# Reading the interface of a minibinder for PqqD

The starting design is a 94-residue minibinder that lays its strands and loops against strands and loops of its target, the pyrroloquinoline quinone biosynthesis peptide chaperone PqqD from Terrabacteria group bacterium ANGP1.

Target sequence: MSGHDPTQDGRPKLRASVKMRYDPVRKRFVLLLPEKAVLLSETAAEILQLCDGGSTVAELIADLERKYPTAELRADVVEFLSQAVSKRWVEWVLPA

Starting binder: HVLEVTVEIGGQTYTIYVMSLDEEPDEVQVMVIPEGAESPDETLAVDLDLRLLLAGNYDELKRRAIEENPRFRDFLEENFDLLIEAARRWLDEQ

Predicted structure:
């Protein structure tokens, strides 16, 4: 059994305590946490919208690469997701 | 701090969120979302100037909110007090 690495096998999911709401004045999504609101970049919002617990990181990156074929996304997406998990925005849904 | 309150207006439930998007805010953000909203077009978002809010100049706040959100004029004319109540509660909880 290989070692457990959530960036390889995990499926990122927005935590239930965290909500995304669209702000039509700023034309950006806002992340609503119990303690603060964070205005999301368009890229951050697109990543978090794919964090439904149903896609691996690789599948999420592949979806984004189809939409943005000239961008080098993998390292940035992995780093963003690592930060989002550390901030308790996202959790890993792991294989059983 | 994000304040979340639920209100009923004419049989429709709305959720009001009050927050600040800045660490040193000059505005308070208020979002009003009807229950069952399926589109961003159903969301009302209002920025309330903090100096006007603290001074109690609600008439000017309402005028600006309507100017920025003309689609919501009737709602704001009738219900702006609810947004102010939520915003002042948010201030008290800071």
């Amino acid at each position: 059994m290989s070692g457990h690495d959530p960036t390889q096998d995990g499926r990122p999911k927005l935590r239930a305590s965290v909500k995304m709401r669209y702000d039509p004045v700023r034309k950006r999504f806002v992340l609503l946490l119990p303690e603060k609101a964070v205005l999301l970049s368009e890229t951050a919002a697109e990543i978090l919208q794919l964090c439904d617990g149903g896609s691996t990181v690789a599948e999420l990156i592949a979806d984004l690469e189809r939409k943005y074929p000239t961008a080098e996304l993998r390292a940035d997406v992995v780093e963003f997701l690592s930060q989002a998990v550390s901030k308790r925005w996202v959790e890993w849904v792991l294989p059983a | 701090h994000v304040l979340e309150v639920t209100v009923e207006i004419g049989g429709q439930t709305y959720t009001i969120y009050v927050m600040s998007l800045d660490e040193e805010p000059d505005e308070v953000q208020v979002m009003v979302i009807p229950e069952g909203a399926e589109s961003p077009d159903e969301t009302l978002a209002v920025d309330l100037d903090l100096r006007l809010l603290l001074a109690g100049n609600y008439d000017e706040l309402k005028r600006r909110a309507i100017e920025e959100n003309p689609r919501f004029r009737d709602f704001l004319e009738e219900n702006f007090d609810l947004l102010i109540e939520a915003a002042r509660r948010w201030l008290d909880e800071q």

The binder's Val2, Tyr17, Met19 and Leu21 cover a largely nonpolar target patch comprising Val30, Leu32 and Ala37. Binder Glu4 forms a salt bridge with target Lys19, while binder Glu27 and Asp47 pair with target Arg26.

All structures and outcomes here are computed, and none has been tested by experiment. Each variant is made from, and compared with, the incumbent, the best design so far. Mutations always refer to the binder.

## 1. Gln29→Thr

In the model, does Gln29→Thr tighten or loosen the complex?

Prediction: It loosens it. Gln29, on the third strand, rests against target Arg26. Threonine may be too short to replace it, but the variant has no reliable pose to confirm this.

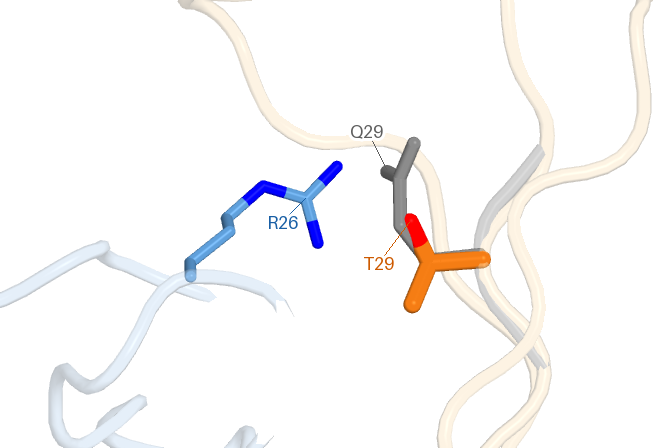
Gln29→Thr beside target Arg26, with the old side chain gray, the new one orange and target residues blue. Only one of the repeated predictions is pictured each time, with dashes for its possible hydrogen bonds; a bond that most other predictions lack is treated as absent in the text.

## 2. Val2→Met and Ala45→Phe

Is Val2→Met with Ala45→Phe an upgrade?

Prediction: No, more of a sidegrade, and the incumbent stays. The binder sits differently: position 2 leaves target Lys36 and Ala37 for Pro24, while position 45 leaves Pro24 for target Arg21, Asp23 and Leu32. The larger side chains find new partners without a net gain.

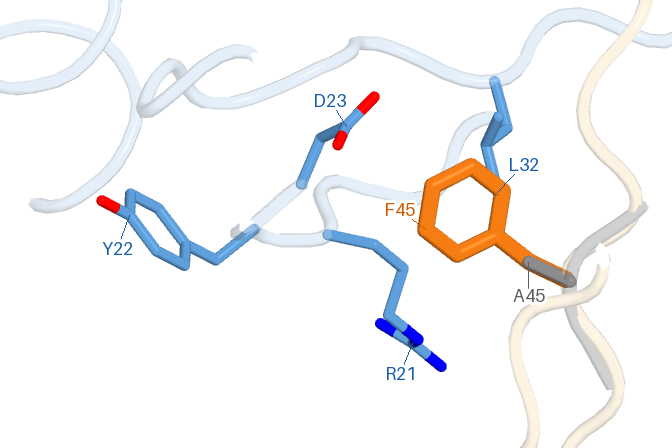
Ala45→Phe near target Arg21, Asp23 and Leu32, with the old binder laid onto the new pose.

## 3. Val2→Ile and Leu21→Met

Do Val2→Ile and Leu21→Met strengthen binding?

Prediction: No, binding gets weaker. In the incumbent, loop residue Leu21 touches target Arg26, Val30 and Ala37. Both replacements remain hydrophobic, so shape may matter, but no dependable pose emerges and neither can be singled out.

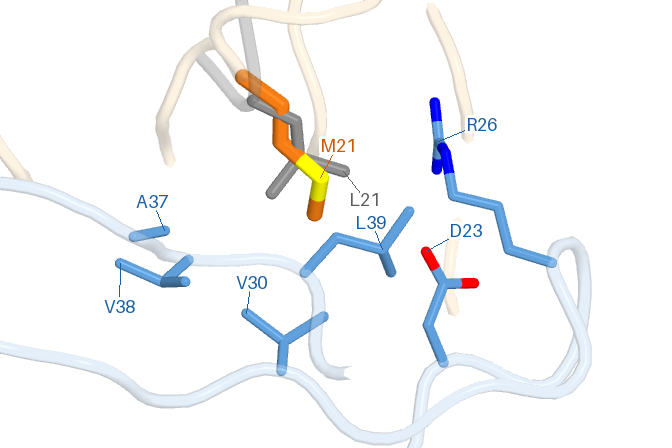
Leu21→Met among target Arg26, Val30, Ala37 and Leu39.

## 4. Gln29→Glu and Met31→Trp

How do Gln29→Glu and Met31→Trp affect the bound state?

Prediction: It is greatly destabilised, leaving no trustworthy pose. Met31 lies against target Arg21 and Asp23, where tryptophan may be too bulky. Glu29 could pair with target Arg26 but might also repel Asp23, so the cause stays open.

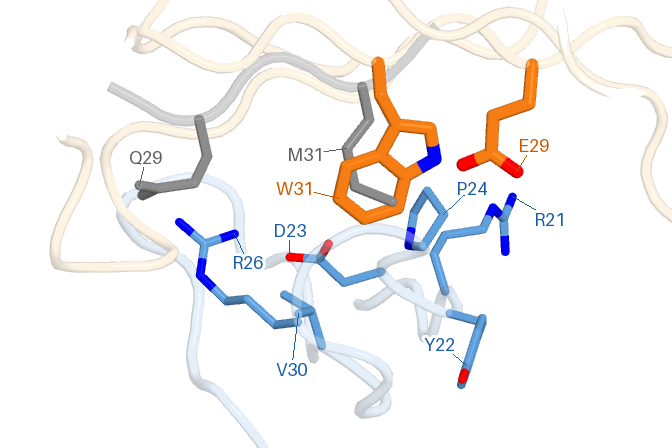
Gln29→Glu and Met31→Trp near target Arg21, Asp23 and Arg26.

## 5. Val2→Glu

With Val2→Glu, does the binder become less sticky toward the target?

Prediction: Yes, less sticky. Valine nestles against target Lys36 and Ala37, and the glutamate variant cannot be placed confidently. Despite the nearby lysine, this spot seems to prefer nonpolar packing to a charge.

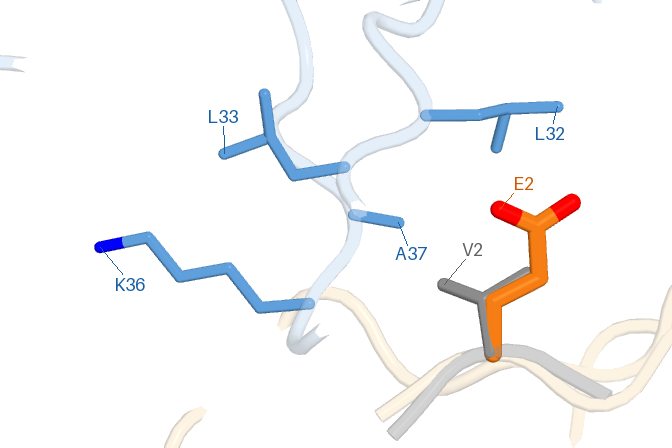
Val2→Glu near target Lys36 and Ala37, with the variant laid onto the earlier pose.

## 6. Met19→Phe

Does Met19→Phe tighten or loosen the modelled complex?

Prediction: It tightens it greatly, and this variant becomes the incumbent. On the second strand, phenylalanine keeps methionine's contacts with target Leu32 and Ala37 and adds Val30, probably because a flat, rigid ring covers the patch better.

Binder Val2 also gains packing on target Leu32 and a backbone hydrogen bond to Pro34. The gain comes despite binder Leu21 leaving target Val30 and binder Glu27 losing its salt bridge.

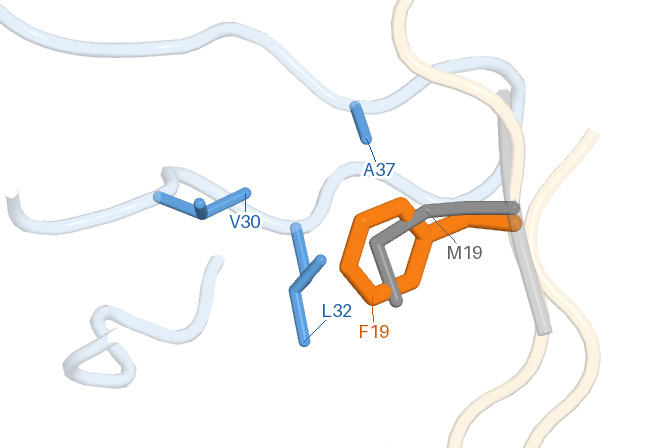
Met19→Phe against target Val30, Leu32 and Ala37.

## 7. His1→Ser and Gln12→Arg

Are His1→Ser and Gln12→Arg together an upgrade?

Prediction: Yes, an upgrade, and both are carried forward. Ser1 retains the backbone hydrogen bond to target Glu35, and position 12 makes no lasting target contact before or after. Elsewhere, binder Glu23 meets target Leu39 and binder Glu27 regains Arg26, while Val2 slips off target Leu32. The benefit may be indirect and cannot be assigned to either mutation.

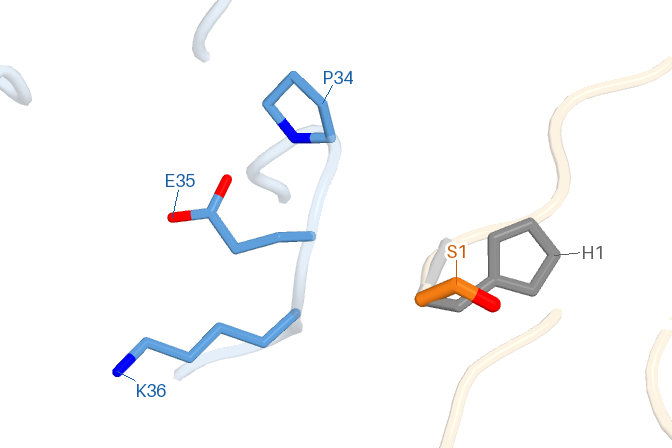
His1→Ser beside target Pro34, Glu35 and Lys36.

## 8. Phe19→Ala

Does Phe19→Ala strengthen binding?

Prediction: No, binding gets much weaker, and no convincing pose remains. A methyl group presumably cannot replace the ring spanning target Val30, Leu32 and Ala37.

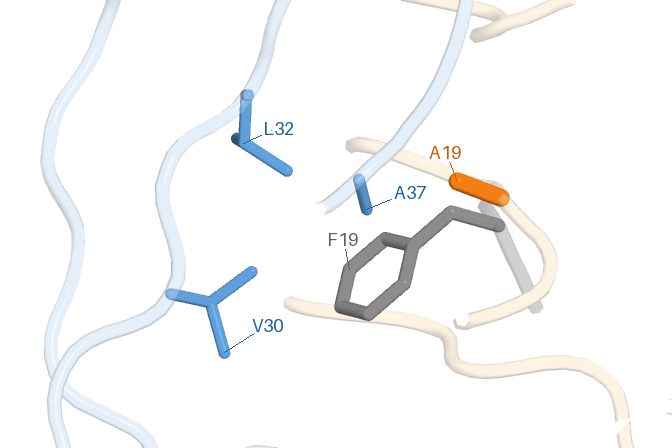
Phe19→Ala at target Val30, Leu32 and Ala37.

## 9. Gln29→Tyr and Ala45→Val

What do Gln29→Tyr and Ala45→Val do to the bound state?

Prediction: Its stability is about the same, so the incumbent stays. Tyr29 leans on target Arg26, which Gln29 now only grazes, and position 45 moves from target Pro24 to Asp23. Binder Leu21 and Glu27 lose hold of Arg26, so gains and losses may cancel.

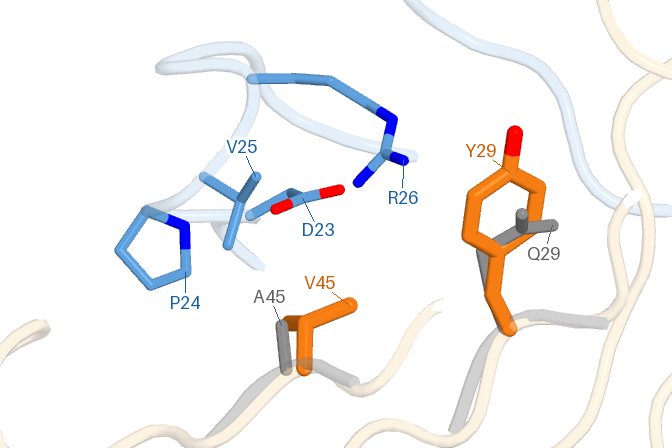
Gln29→Tyr and Ala45→Val near target Asp23, Pro24 and Arg26.

## 10. Phe19→Leu

Does Phe19→Leu make the binder less sticky?

Prediction: Yes, far less sticky. Leucine reaches target Ala37 but neither Val30 nor Leu32, and binder Val2 loses its backbone bond to target Pro34. Hydrophobicity alone seems insufficient without the ring's reach.

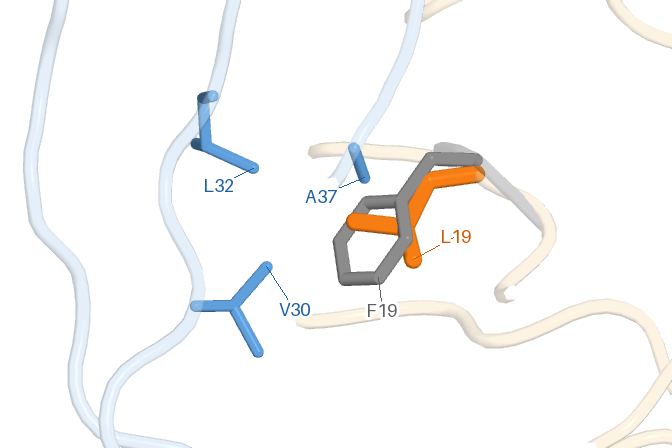
Phe19→Leu facing target Val30, Leu32 and Ala37.

## 11. Phe19→His and Glu24→Lys

Do Phe19→His and Glu24→Lys tighten or loosen the modelled complex?

Prediction: They loosen it greatly. The smaller, more polar ring keeps target Leu32 and Ala37 but misses Val30. In the loop, Glu24 only brushes target Arg26, whereas Lys24 brings a like charge close to it. Either change could be costly.

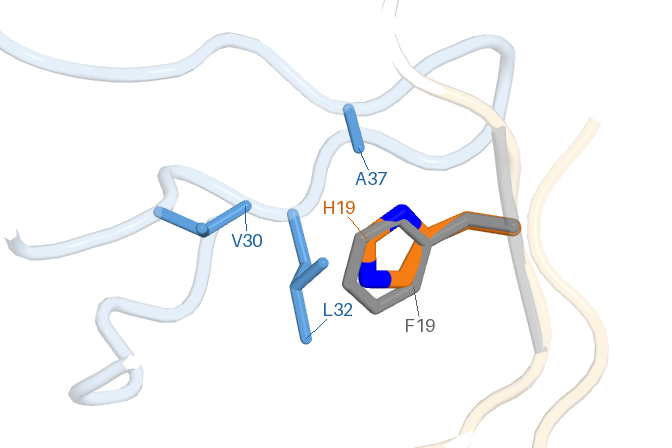
Phe19→His by target Val30, Leu32 and Ala37.

## 12. Tyr17→Phe and Thr43→Tyr

Is Tyr17→Phe with Thr43→Tyr an upgrade?

Prediction: No, a downgrade. Without the hydroxyl, position 17 loses its hydrogen bond and packing with target Arg21, lying against Lys19 and Leu32 instead. Position 43 trades packing on target Pro24 for glancing contacts. Both losses may contribute.

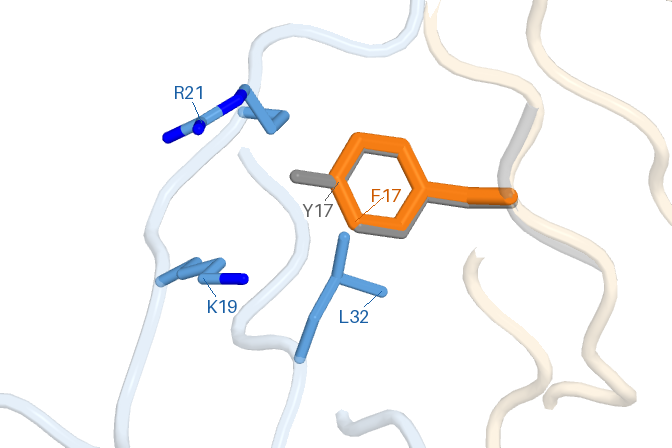
Tyr17→Phe among target Lys19, Arg21 and Leu32.

## 13. Glu4→Lys

Does Glu4→Lys strengthen binding?

Prediction: No, binding gets much weaker. Glu4, on the first strand, forms a salt bridge with target Lys19, while Lys4 finds no stable partner. Reversing the charge probably turns attraction into repulsion.

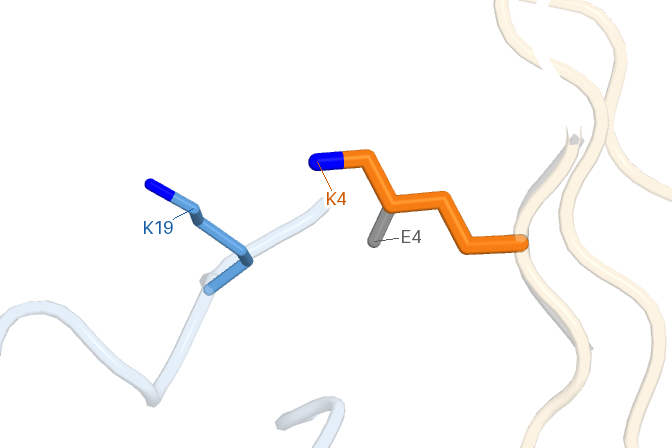
Glu4→Lys opposite target Lys19.

## 14. Ile33→Phe

How does Ile33→Phe affect the bound state?

Prediction: It is destabilised. Both side chains pack against target Arg21 from the third strand, so the extra bulk adds no partner. Binder Glu23 loses target Leu39, but the contacts offer no clear explanation.

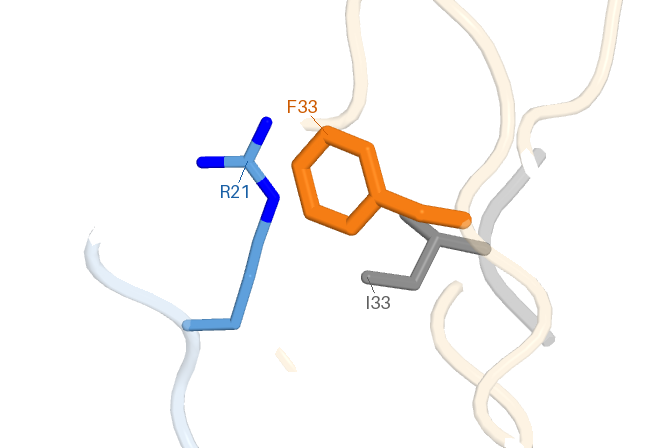
Ile33→Phe against target Arg21.

## 15. Glu4→Lys and Ile33→Val

With Glu4→Lys and Ile33→Val, is the binder less sticky?

Prediction: Yes, far less sticky. The bridge to target Lys19 disappears, and the shorter Val33 hardly reaches target Arg21. New hydrogen bonds from binder Gln29 to target Asp23 and Arg26 do not compensate. Glu4→Lys alone causes a large loss, so valine's share is unclear.

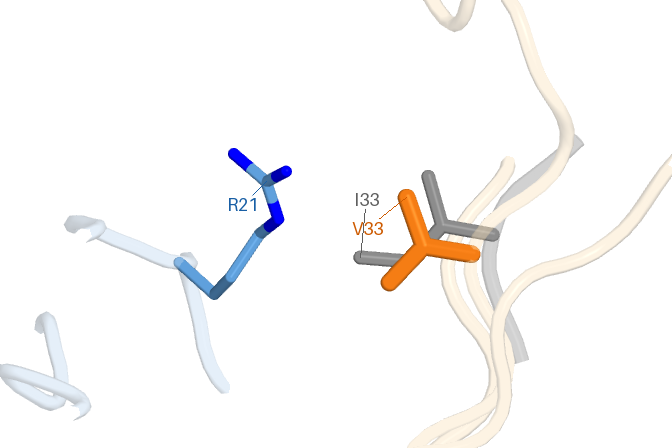
Ile33→Val beside target Arg21.

## 16. Leu21→Glu

Does Leu21→Glu tighten or loosen the modelled complex?

Prediction: It loosens it greatly. Leucine touches target Arg26, Ala37 and Leu39, whereas glutamate keeps only Leu39 and forms no salt bridge with Arg26. Binder Val2 also loses its backbone bond to target Pro34. A charge seems ill suited to this mostly nonpolar spot.

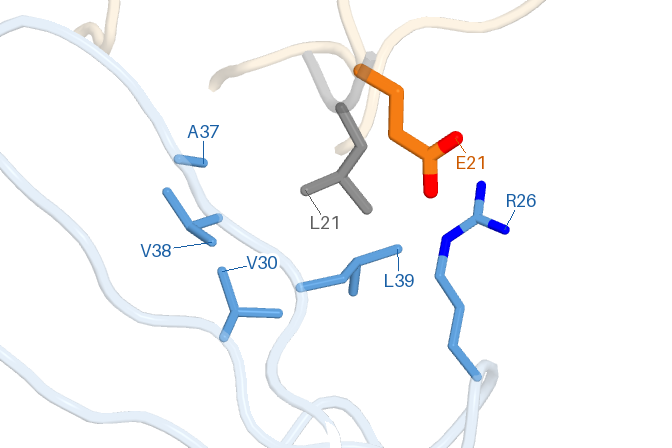
Leu21→Glu among target Arg26, Ala37 and Leu39.

## 17. Phe19→Trp and Met31→Asn

Is Phe19→Trp with Met31→Asn an upgrade?

Prediction: No, a large downgrade, with no reliable pose. Tryptophan may overfill the site at target Val30, Leu32 and Ala37, and asparagine may lose methionine's packing on target Asp23. Their effects cannot be separated.

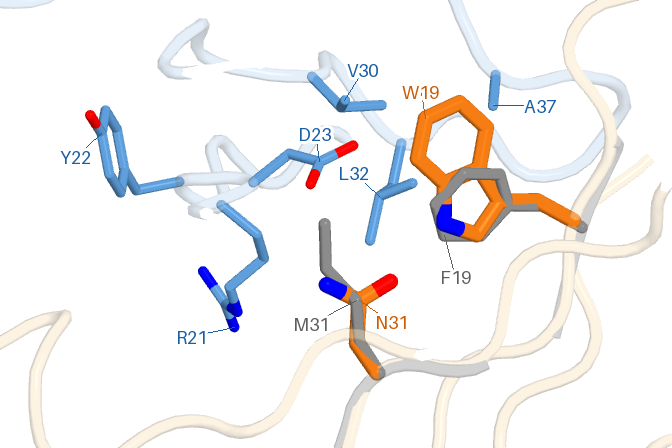
Phe19→Trp and Met31→Asn near target Asp23, Val30, Leu32 and Ala37, with the variant laid onto the earlier pose.

## 18. Tyr17→Thr

Does Tyr17→Thr strengthen binding?

Prediction: No, binding gets much weaker. Threonine loses tyrosine's hydrogen bond and packing with target Arg21 and scarcely meets Leu32. Binder Val2 and Ile33 shed contacts too, although Glu4 gains a salt bridge to target Arg21. A hydroxyl apparently helps little without the ring that extends it.

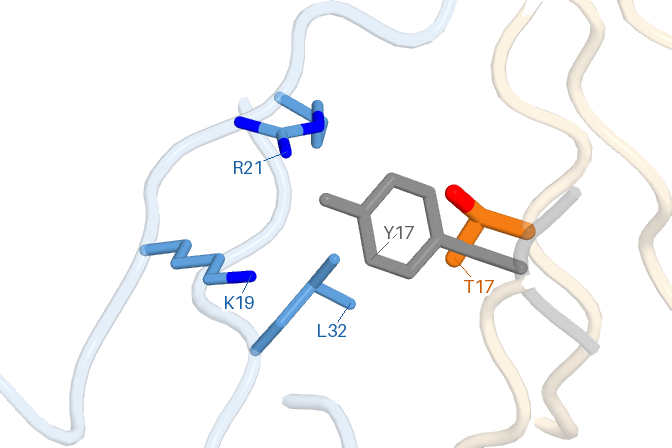
Tyr17→Thr near target Lys19, Arg21 and Leu32.

## 19. Pro40→His

What does Pro40→His do to the bound state?

Prediction: It is stabilised, making this variant the incumbent. In a binder loop, histidine keeps proline's contact with target Tyr22 and adds target Phe29. Its ring plausibly suits these aromatic neighbours.

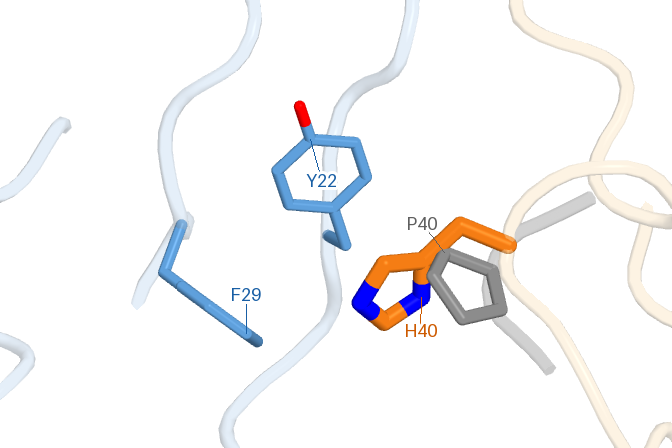
Pro40→His against target Tyr22 and Phe29.

## What this target wants

The best design carries His1→Ser, Gln12→Arg, Met19→Phe and Pro40→His. Its interface is modelled with confidence, and it is predicted to bind far better than the start.

Final binder: SVLEVTVEIGGRTYTIYVFSLDEEPDEVQVMVIPEGAESHDETLAVDLDLRLLLAGNYDELKRRAIEENPRFRDFLEENFDLLIEAARRWLDEQ

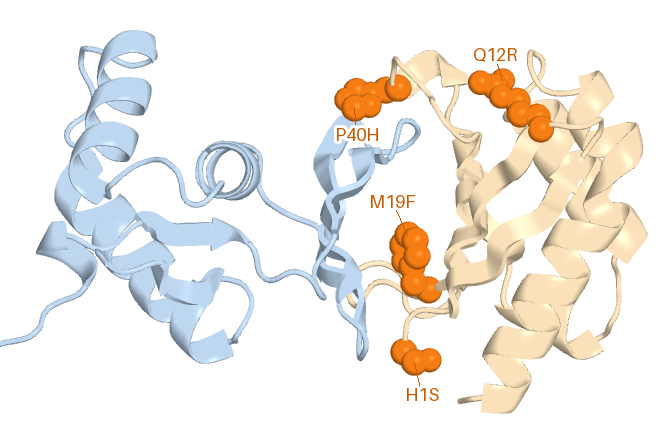
The final complex, with the target pale blue, the binder pale orange and side chains that differ from the start as orange spheres.

Above all, the predictions favor phenylalanine at binder position 19, spanning target Val30, Leu32 and Ala37. Around it they favor nonpolar Val2 and Leu21, plus Tyr17, whose ring and hydroxyl engage target Leu32 and Arg21. Binder Ile33 suits target Arg21, and His40 extends the interface across target Tyr22 and Phe29.

They also favor an acid at binder position 4, facing target Lys19. Binder Glu27 and Asp47 pair with target Arg26, though neither is tested by mutation. Binder position 1 bonds through its backbone, and positions 29 and 45 tolerate some larger residues in paired mutations, without gain.

The predictions argue against a smaller side chain at binder position 17 or 19, glutamate at 2 or 21, lysine at 4, threonine at 29 and phenylalanine at 33. Added bulk appears to pay when it reaches more of the target without disturbing the pose.